# Nanobody substitutions against a polymerase beta nucleotidyltransferase domain

The target is a polymerase beta nucleotidyltransferase domain-containing protein from Pseudomonadota.

Target sequence: MNPDVSAAHKLIRCSLPPEAAKLWLFGSRARGDARRWSDIDIAVEPLRRLPPGLLAELREMLAESSLLLDVDLVDLSAASPALRNVIKEEGIAWND

Starting nanobody, numbered sequentially along the chain: EVQLVESGGGLVQAGGSLRLSCVASGITIRNDAMAWYRQPPGNERDWVATILGDETFYADSVKGRFTVSRDNAKNTLYLQMNSLEPEDTATYYCWDEDAEIWGQGTLVTVSS

Predicted complex (target, then binder):
């Protein structure tokens, strides 16, 4: 596993424990056509109402970290129907 | 038996300081991804701070006032809380992401 992918998961889970949200990997890394420098695309499926601004803080934390790869966090509860379908079709559960 | 035990909470006046401890037993926390959370009265648990390796991260509401650190020899996670405000009143919990366990919490009350 790419060490940035593993570190991103840990950082996200520190702010979004399993009881708060399900996580889905999507995009090129879910399709299996990711390159070494490909973004990490993560969909967040809240299991309860999340504090306002939490995802913005999490995005800033990921941007400030030593990660080399960009992390894209999408809130499934607010996603367009098209994006929800993409994640439904190709998303991989990332719920460790 | 695996557990995390928080301590160091109490009553403090606004502007004051406290240091919380989270002592782990049954696991070694060296290099675990760990976090502090707080639960204000009648509210959900809110993320406060994260430590992963040598990196630390803070919620906007506590940046510059709180510092998370870890002492591997004592198997203990710390939260140094300075310039405390009444809004910091909460039960504080530690969370170990790698082990997926919560502590039982320690109450911090900040009076105006």
């Amino acid at each position: 596993m790419n060490p940035d992918v593993s570190a991103a998961h840990k950082l996200i889970r520190c702010s979004l424990p399993p009881e708060a949200a399900k996580l889905w990997l999507f995009g090129s890394r879910a399709r299996g056509d990711a390159r070494r420098w490909s973004d990490i695309d993560i969909a967040v499926e809240p299991l309860r109402r999340l504090p306002p601004g939490l995802l913005a803080e999490l995005r800033e934390m990921l941007a400030e970290s030593s990660l080399l790869l960009d992390v894209d966090l999408v809130d499934l509860s607010a996603a367009s129907p098209a994006l929800r379908n993409v994640i439904k079709e190709e998303g991989i559960a990332w719920n460790d | 038996e695996v557990q995390l035990v928080e301590s160091g909470g109490g009553l403090v006046q606004a502007g004051g300081s406290l240091r919380l401890s989270c002592v782990a037993s049954g696991i070694t926390i060296r290099n675990d991804a760990m976090a502090w959370y707080r639960q204000p009265p009648g509210n959900e648990r809110d993320w406060v701070a994260t430590i992963l390796g040598d990196e630390t991260f803070y919620a906007d509401s506590v940046k510059g006032r709180f510092t998370v650190s870890r002492d591997n020899a004592k198997n203990t996670l710390y939260l140094q809380m300075n310039s405390l405000e009444p809004e910091d009143t909460a039960t504080y919990y530690c969370w170990d992401e790698d082990a997926e366990i919560w502590g039982q919490g320690t109450l911090v009350t900040v009076s105006s």

Every structure here, and the effect of every substitution, is predicted by computer rather than measured.

## A33T

The starting nanobody is the first template, the best design so far against which a substitution is judged. Its Ala33, in CDR1, rests against the target's Lys10. Under A33T, predicted binding is far worse, and no reliable complex emerges. Threonine branches close to the backbone, so the likely problem is too little room.

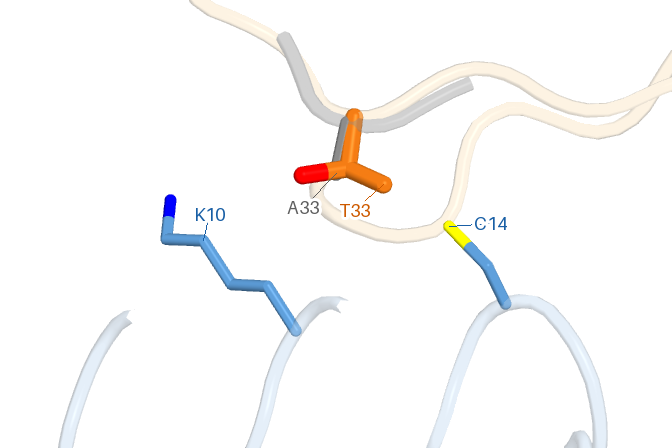
A33T overlaid on the template's pose near the target's Lys10 and Cys14, with the old side chain gray, the new one orange and target residues blue. Each close-up shows one of several predicted models, with close polar atoms joined by dashes; the text follows the consensus of the predictions, so the two can differ.

## A59D

Ala59, in the binder's CDR2, grazes the target's Glu57. The expected effect of A59D on affinity is strongly detrimental. The binder's placement becomes uncertain, plausibly because aspartate brings a negative charge to an already acidic spot, where the binder's Asp60 lies near the target's Glu57 and Glu60.

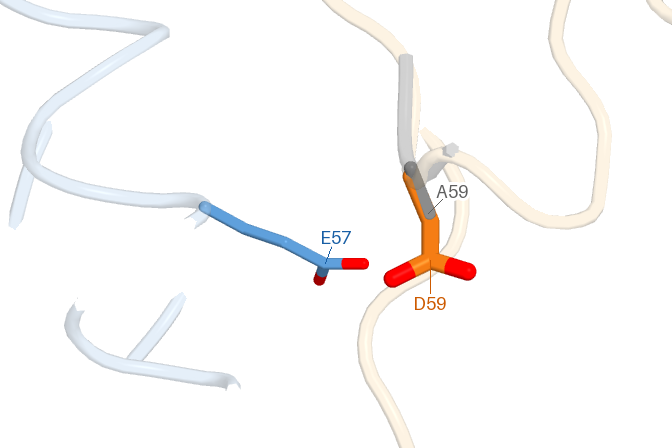
A59D beside the target's Glu57.

## F57M

The binder's Phe57, also in CDR2, packs against the target's Leu11, Met61 and Ser65. Following F57M, the complex is predicted to be much less stable. There is no trustworthy pose to inspect, but a flexible methionine probably cannot fill this largely hydrophobic patch as a flat, rigid ring does.

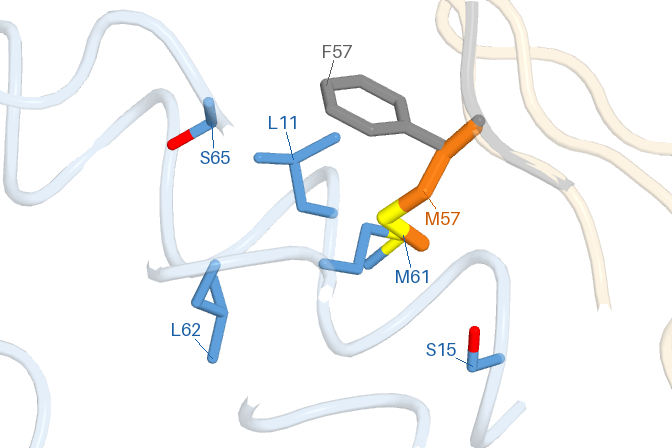
F57M overlaid on the template's pose among the target's Leu11, Met61 and Ser65.

## E55Y

Glu55 in CDR2 lies against the target's Ser65 and Ser66, hydrogen bonding to the backbone and side chain of Ser66. Were the binder to take on E55Y, the predicted result would be a severe loss of binding. No dependable pose is found. Tyrosine may be too bulky to present its polar group where this target loop can use it.

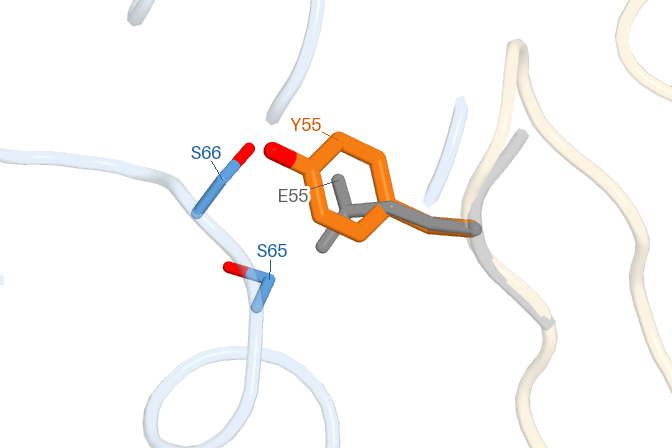
E55Y overlaid on the template's pose by the target's Ser65 and Ser66.

## L52I

The binder's Leu52, in CDR2, touches Ala7, Lys10 and Leu11 on a target helix. Following L52I, the modelled complex shows badly impaired binding, with no well-defined arrangement. The two residues are isomers, which suggests that shape matters here: moving the branch toward the backbone may spoil the fit.

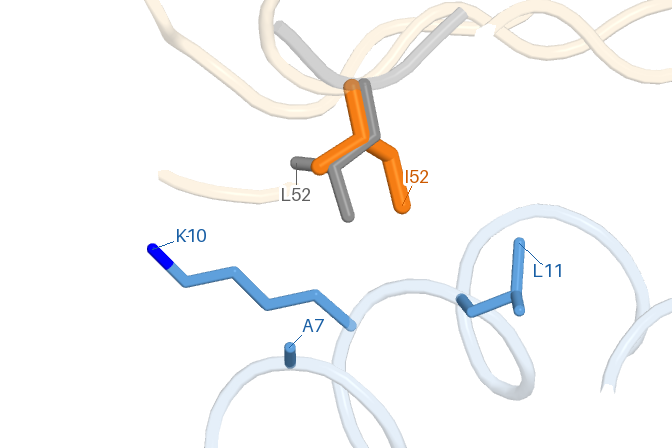
L52I near the target's Ala7, Lys10 and Leu11.

## A59L

The template still has Ala59, only just reaching the target's Glu57. Under A59L, computed binding is worse. Leucine makes no more contact than alanine, and the backbone of the binder's Asp60 loses its hydrogen bond to Glu57. Nonpolar bulk apparently offers this acidic neighbor nothing and may disturb the adjacent backbone.

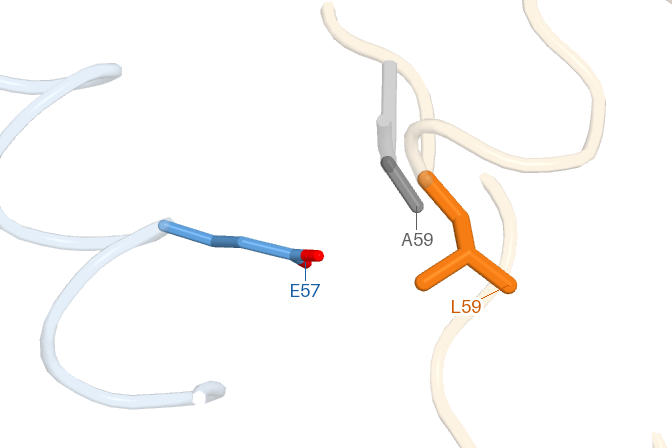
A59L next to the target's Glu57.

## E100K

Glu100, in the binder's CDR3, brushes Asp96 at the target's C-terminus. The predicted effect of E100K on affinity is beneficial, and this design becomes the template. Lysine is likewise barely in contact, and the binder's Leu52 slips away from the target's Ala7, so contacts do not explain the gain. Replacing a negative charge with a positive one near aspartate may help, since charges act at a distance.

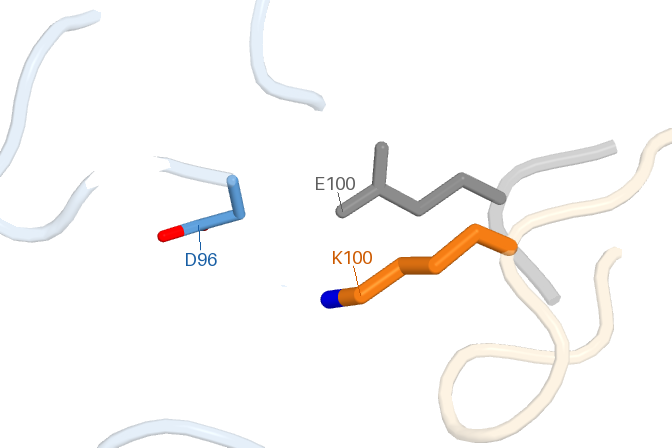
E100K near the target's Asp96.

## R30K

The binder's Arg30, in CDR1, has no consistent contact with the target. Following R30K, the complex is expected to be about equally stable. Lysine also stays clear of the target and retains the charge, so little changes. The template keeps arginine.

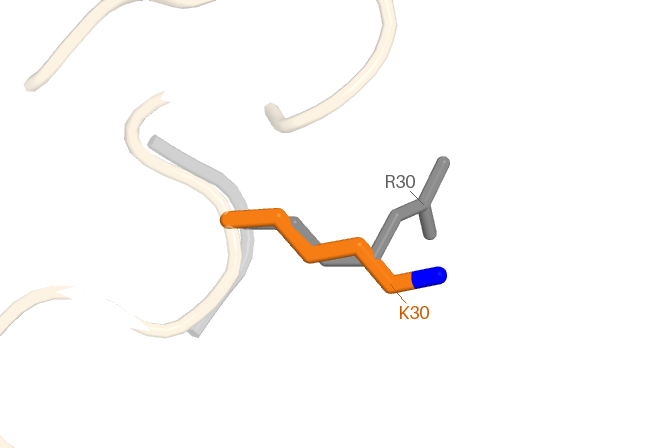
R30K, with no target residue close enough to draw.

## A59R

This design returns to the binder's Ala59 and its marginal contact with the target's Glu57. Were the binder to take on A59R, the result would be an improvement in predicted binding. Arginine forms a salt bridge with Glu57 and packs against it and the target's Leu54, while the binder's Trp47 gains contact with the target's Leu58. Charge with sufficient reach would explain the series: aspartate is repelled, leucine cannot pair, and arginine can. A59R joins E100K in the template.

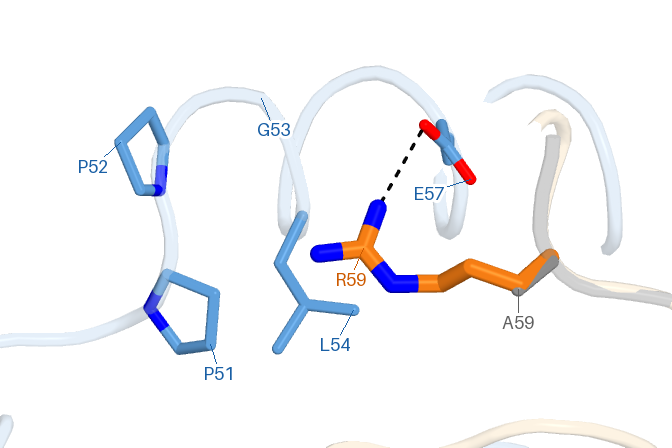
A59R with the target's Pro52, Leu54 and Glu57.

## E55D

The binder's Glu55 both packs on the target's Ser65 and Ser66 and hydrogen bonds to Ser66. Following E55D, the complex shows impaired binding in the prediction. Aspartate preserves the hydrogen bonding but loses the packing. It is one methylene shorter, so length appears to matter even when charge is conserved.

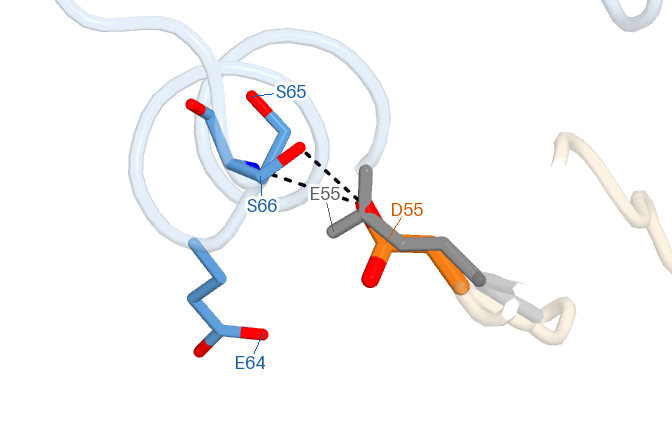
E55D beside the target's Glu64, Ser65 and Ser66.

## T50L

Thr50, in the binder's CDR2, sits against the target's Cys14. Under T50L, predicted binding is essentially unaffected. Leucine keeps that contact. Elsewhere the binder's Leu52 regains the target's Ala7 while its Trp47 loses the target's Met61, shifts that may cancel. The template retains threonine.

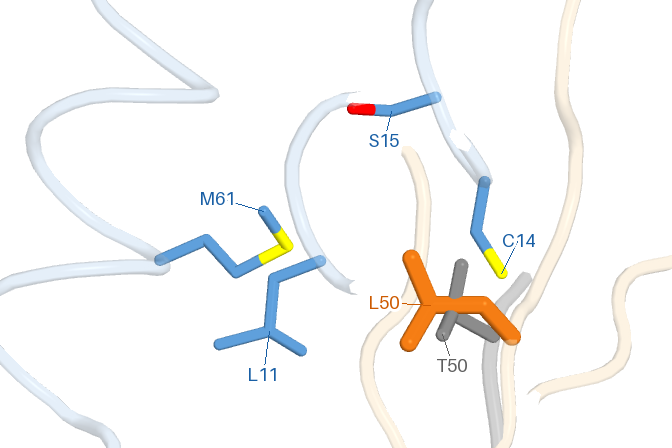
T50L among the target's Leu11, Cys14, Ser15 and Met61.

## D98Q

Asp98 in CDR3 forms a salt bridge with the target's Lys10. The computed effect of D98Q on affinity is heavily detrimental, and the binder cannot be placed with confidence. Glutamine is polar but neutral, so the loss of the charge pair is the probable cause.

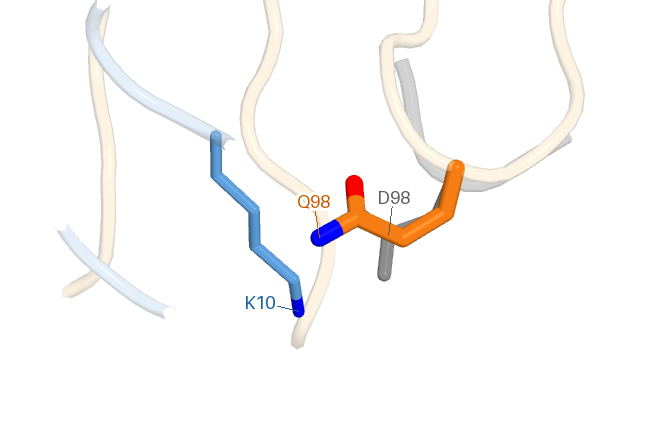
D98Q overlaid on the template's pose near the target's Lys10.

## F57Y

The ring of the binder's Phe57 covers the target's Leu11, Met61 and Ser65. Following F57Y, the modelled complex is about as stable as before. Tyrosine touches the same residues, suggesting that the ring is what counts.

Other contacts rearrange. The binder's Glu55 loses its packing and its hydrogen bond to the backbone of the target's Ser66. Meanwhile the binder's Trp47 reaches the target's Leu54, and its Arg59 and Trp102 gain hydrogen bonds to the target's Pro52 backbone and Glu19, respectively. These changes may offset each other. Phenylalanine stays.

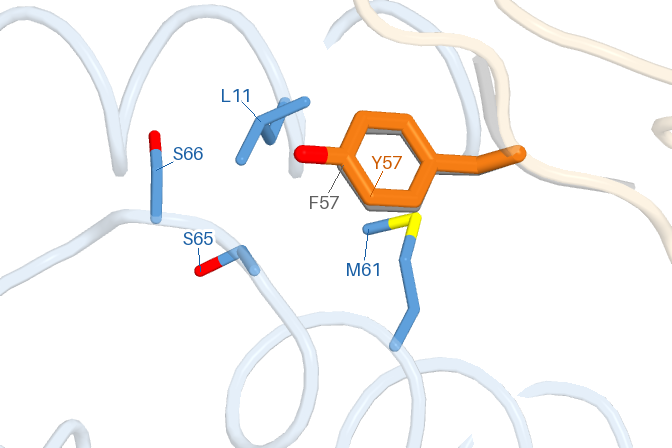
F57Y with the target's Leu11, Met61, Ser65 and Ser66.

## E97V

The binder's Glu97, in CDR3, packs on the target's Lys10, Arg13 and Cys14, and lies near the like-charged Asp96 of the target. Were the binder to take on E97V, the expected result would be better binding.

Valine keeps Arg13 and Cys14, gives up Lys10 and removes the charge conflict. The binder's Trp95 now packs on Cys14 and hydrogen bonds to the Arg13 backbone, and its Tyr37 gains a hydrogen bond to the target's Ser15 backbone. The binder's Glu44 and Trp47 lose contact with the target's Arg48 and Leu58, respectively. A small, neutral side chain seems to let CDR3 settle more closely on the helix. E97V is carried into the template.

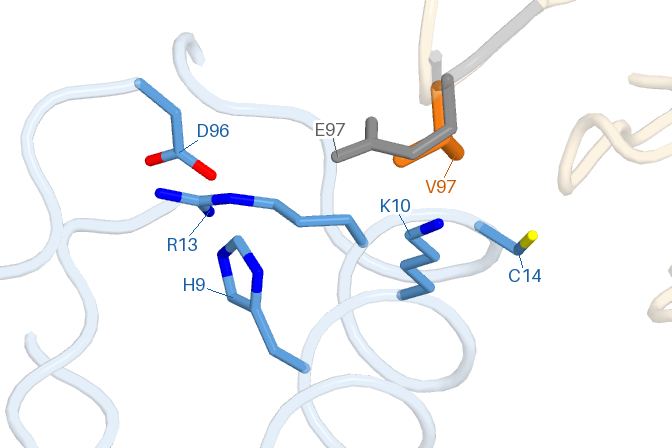
E97V with the target's Lys10, Arg13, Cys14 and Asp96.

## F57L

In the updated template, Phe57 still meets the target's Leu11, Met61 and Ser65. Following F57L, the complex shows weaker predicted binding. Leucine reaches only Met61. The binder's Trp47 and Leu52 pick up contacts, while its Tyr37 and Asp60 lose some. As with methionine, hydrophobicity alone seems a poor replacement for a broad aromatic face.

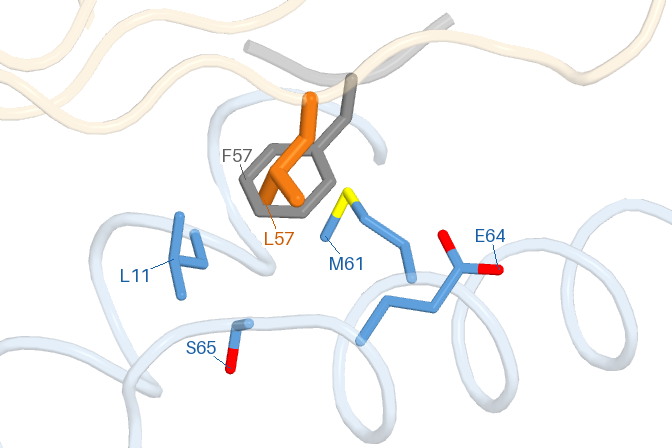
F57L near the target's Leu11, Met61 and Ser65.

## D98W

The binder's Asp98 remains paired with the target's Lys10. Under D98W, binding is predicted to be far worse, with no credible pose. Tryptophan adds considerable bulk, but what it shares with glutamine is the missing negative charge, which is the simpler explanation.

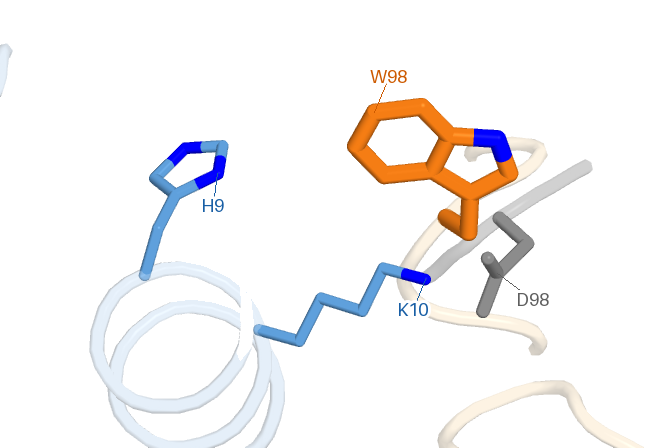
D98W overlaid on the template's pose by the target's His9 and Lys10.

## D98Q with Val97 present

Glutamine again replaces the Asp98 that pairs with the target's Lys10, now in a template carrying E97V. The expected effect on affinity is sharply detrimental, and the pose is again unresolved. The salt bridge appears necessary whether the binder's neighboring residue is glutamate or valine.

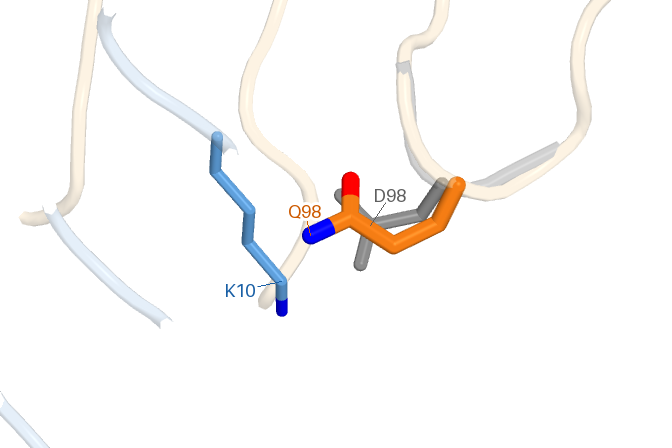
D98Q overlaid on the current template's pose beside the target's Lys10.

## E55Q

The binder's Glu55 lies along the target's Ser65 and Ser66, hydrogen bonded to the latter. Following E55Q, the computed complex is about equally stable. Glutamine preserves the packing and hydrogen bonding. Taken with tyrosine and aspartate, this suggests that the position needs a slender polar side chain of the right length, with charge optional. The template keeps glutamate.

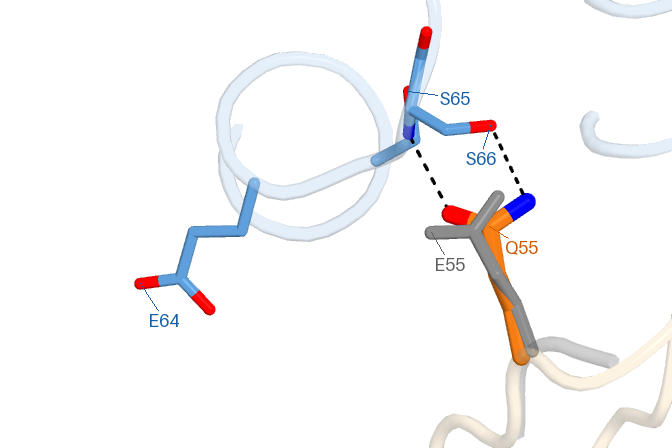
E55Q by the target's Glu64, Ser65 and Ser66.

## M34V

Met34, in the binder's CDR1, makes only glancing contact with the target's Cys14. Were the binder to take on M34V, no real change in binding would be predicted. Valine is just as marginal, probably because this side chain usually points into a nanobody's core. The binder's Arg59 gains a hydrogen bond to the target's Pro52 backbone without evident benefit, and the substitution is not kept.

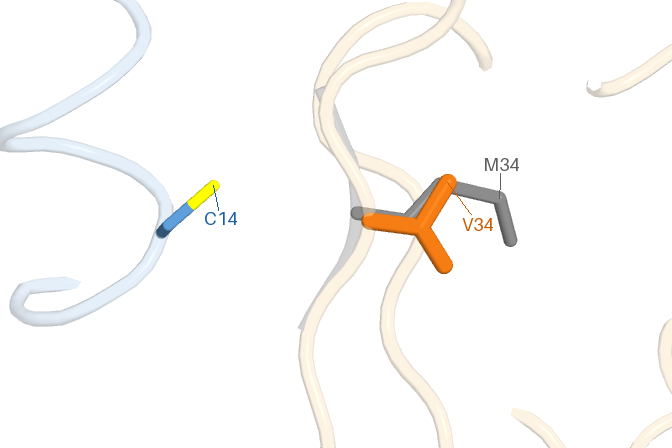
M34V near the target's Cys14.

## The resulting design

The best design overall is A59R/E97V/E100K. It is predicted to bind far better than the starting nanobody, and its interface is modelled with confidence.

Final sequence: EVQLVESGGGLVQAGGSLRLSCVASGITIRNDAMAWYRQPPGNERDWVATILGDETFYRDSVKGRFTVSRDNAKNTLYLQMNSLEPEDTATYYCWDVDAKIWGQGTLVTVSS

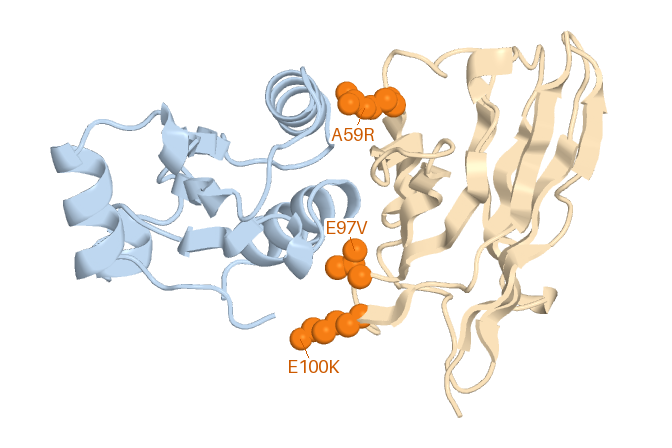
The final complex, with the target pale blue, the binder pale orange and the side chains changed by A59R/E97V/E100K as orange spheres.

## What this target wants from a binder

The predictions favor a close fit along the target's Lys10 to Pro18. On the binder, that means a small Ala33, leucine at 52, a compact neutral residue such as valine at 97, and Asp98 to pair with Lys10. The binder's Tyr37, Trp47, Trp95 and Trp102 add aromatic packing and, except for Trp47, hydrogen bonds, although their importance is untested by substitution.

Against the target's Leu11, Met61 and Ser65, the predictions favor phenylalanine or tyrosine at binder position 57. The target's Ser66 is best served by glutamate or glutamine at 55. Positive charge is preferred near the target's acids, with the binder's Arg59 bridging to Glu57 and its Lys100 resting against Asp96. Binder positions 30, 34 and 50 tolerate the substitutions tried.

The predictions argue against branching near the backbone at binder positions 33 and 52, losing the ring at 57, a shorter or bulky side chain at 55, and a neutral residue at 98. Acidic side chains are best avoided at 59, 97 and 100, where the target has its own negative charges nearby.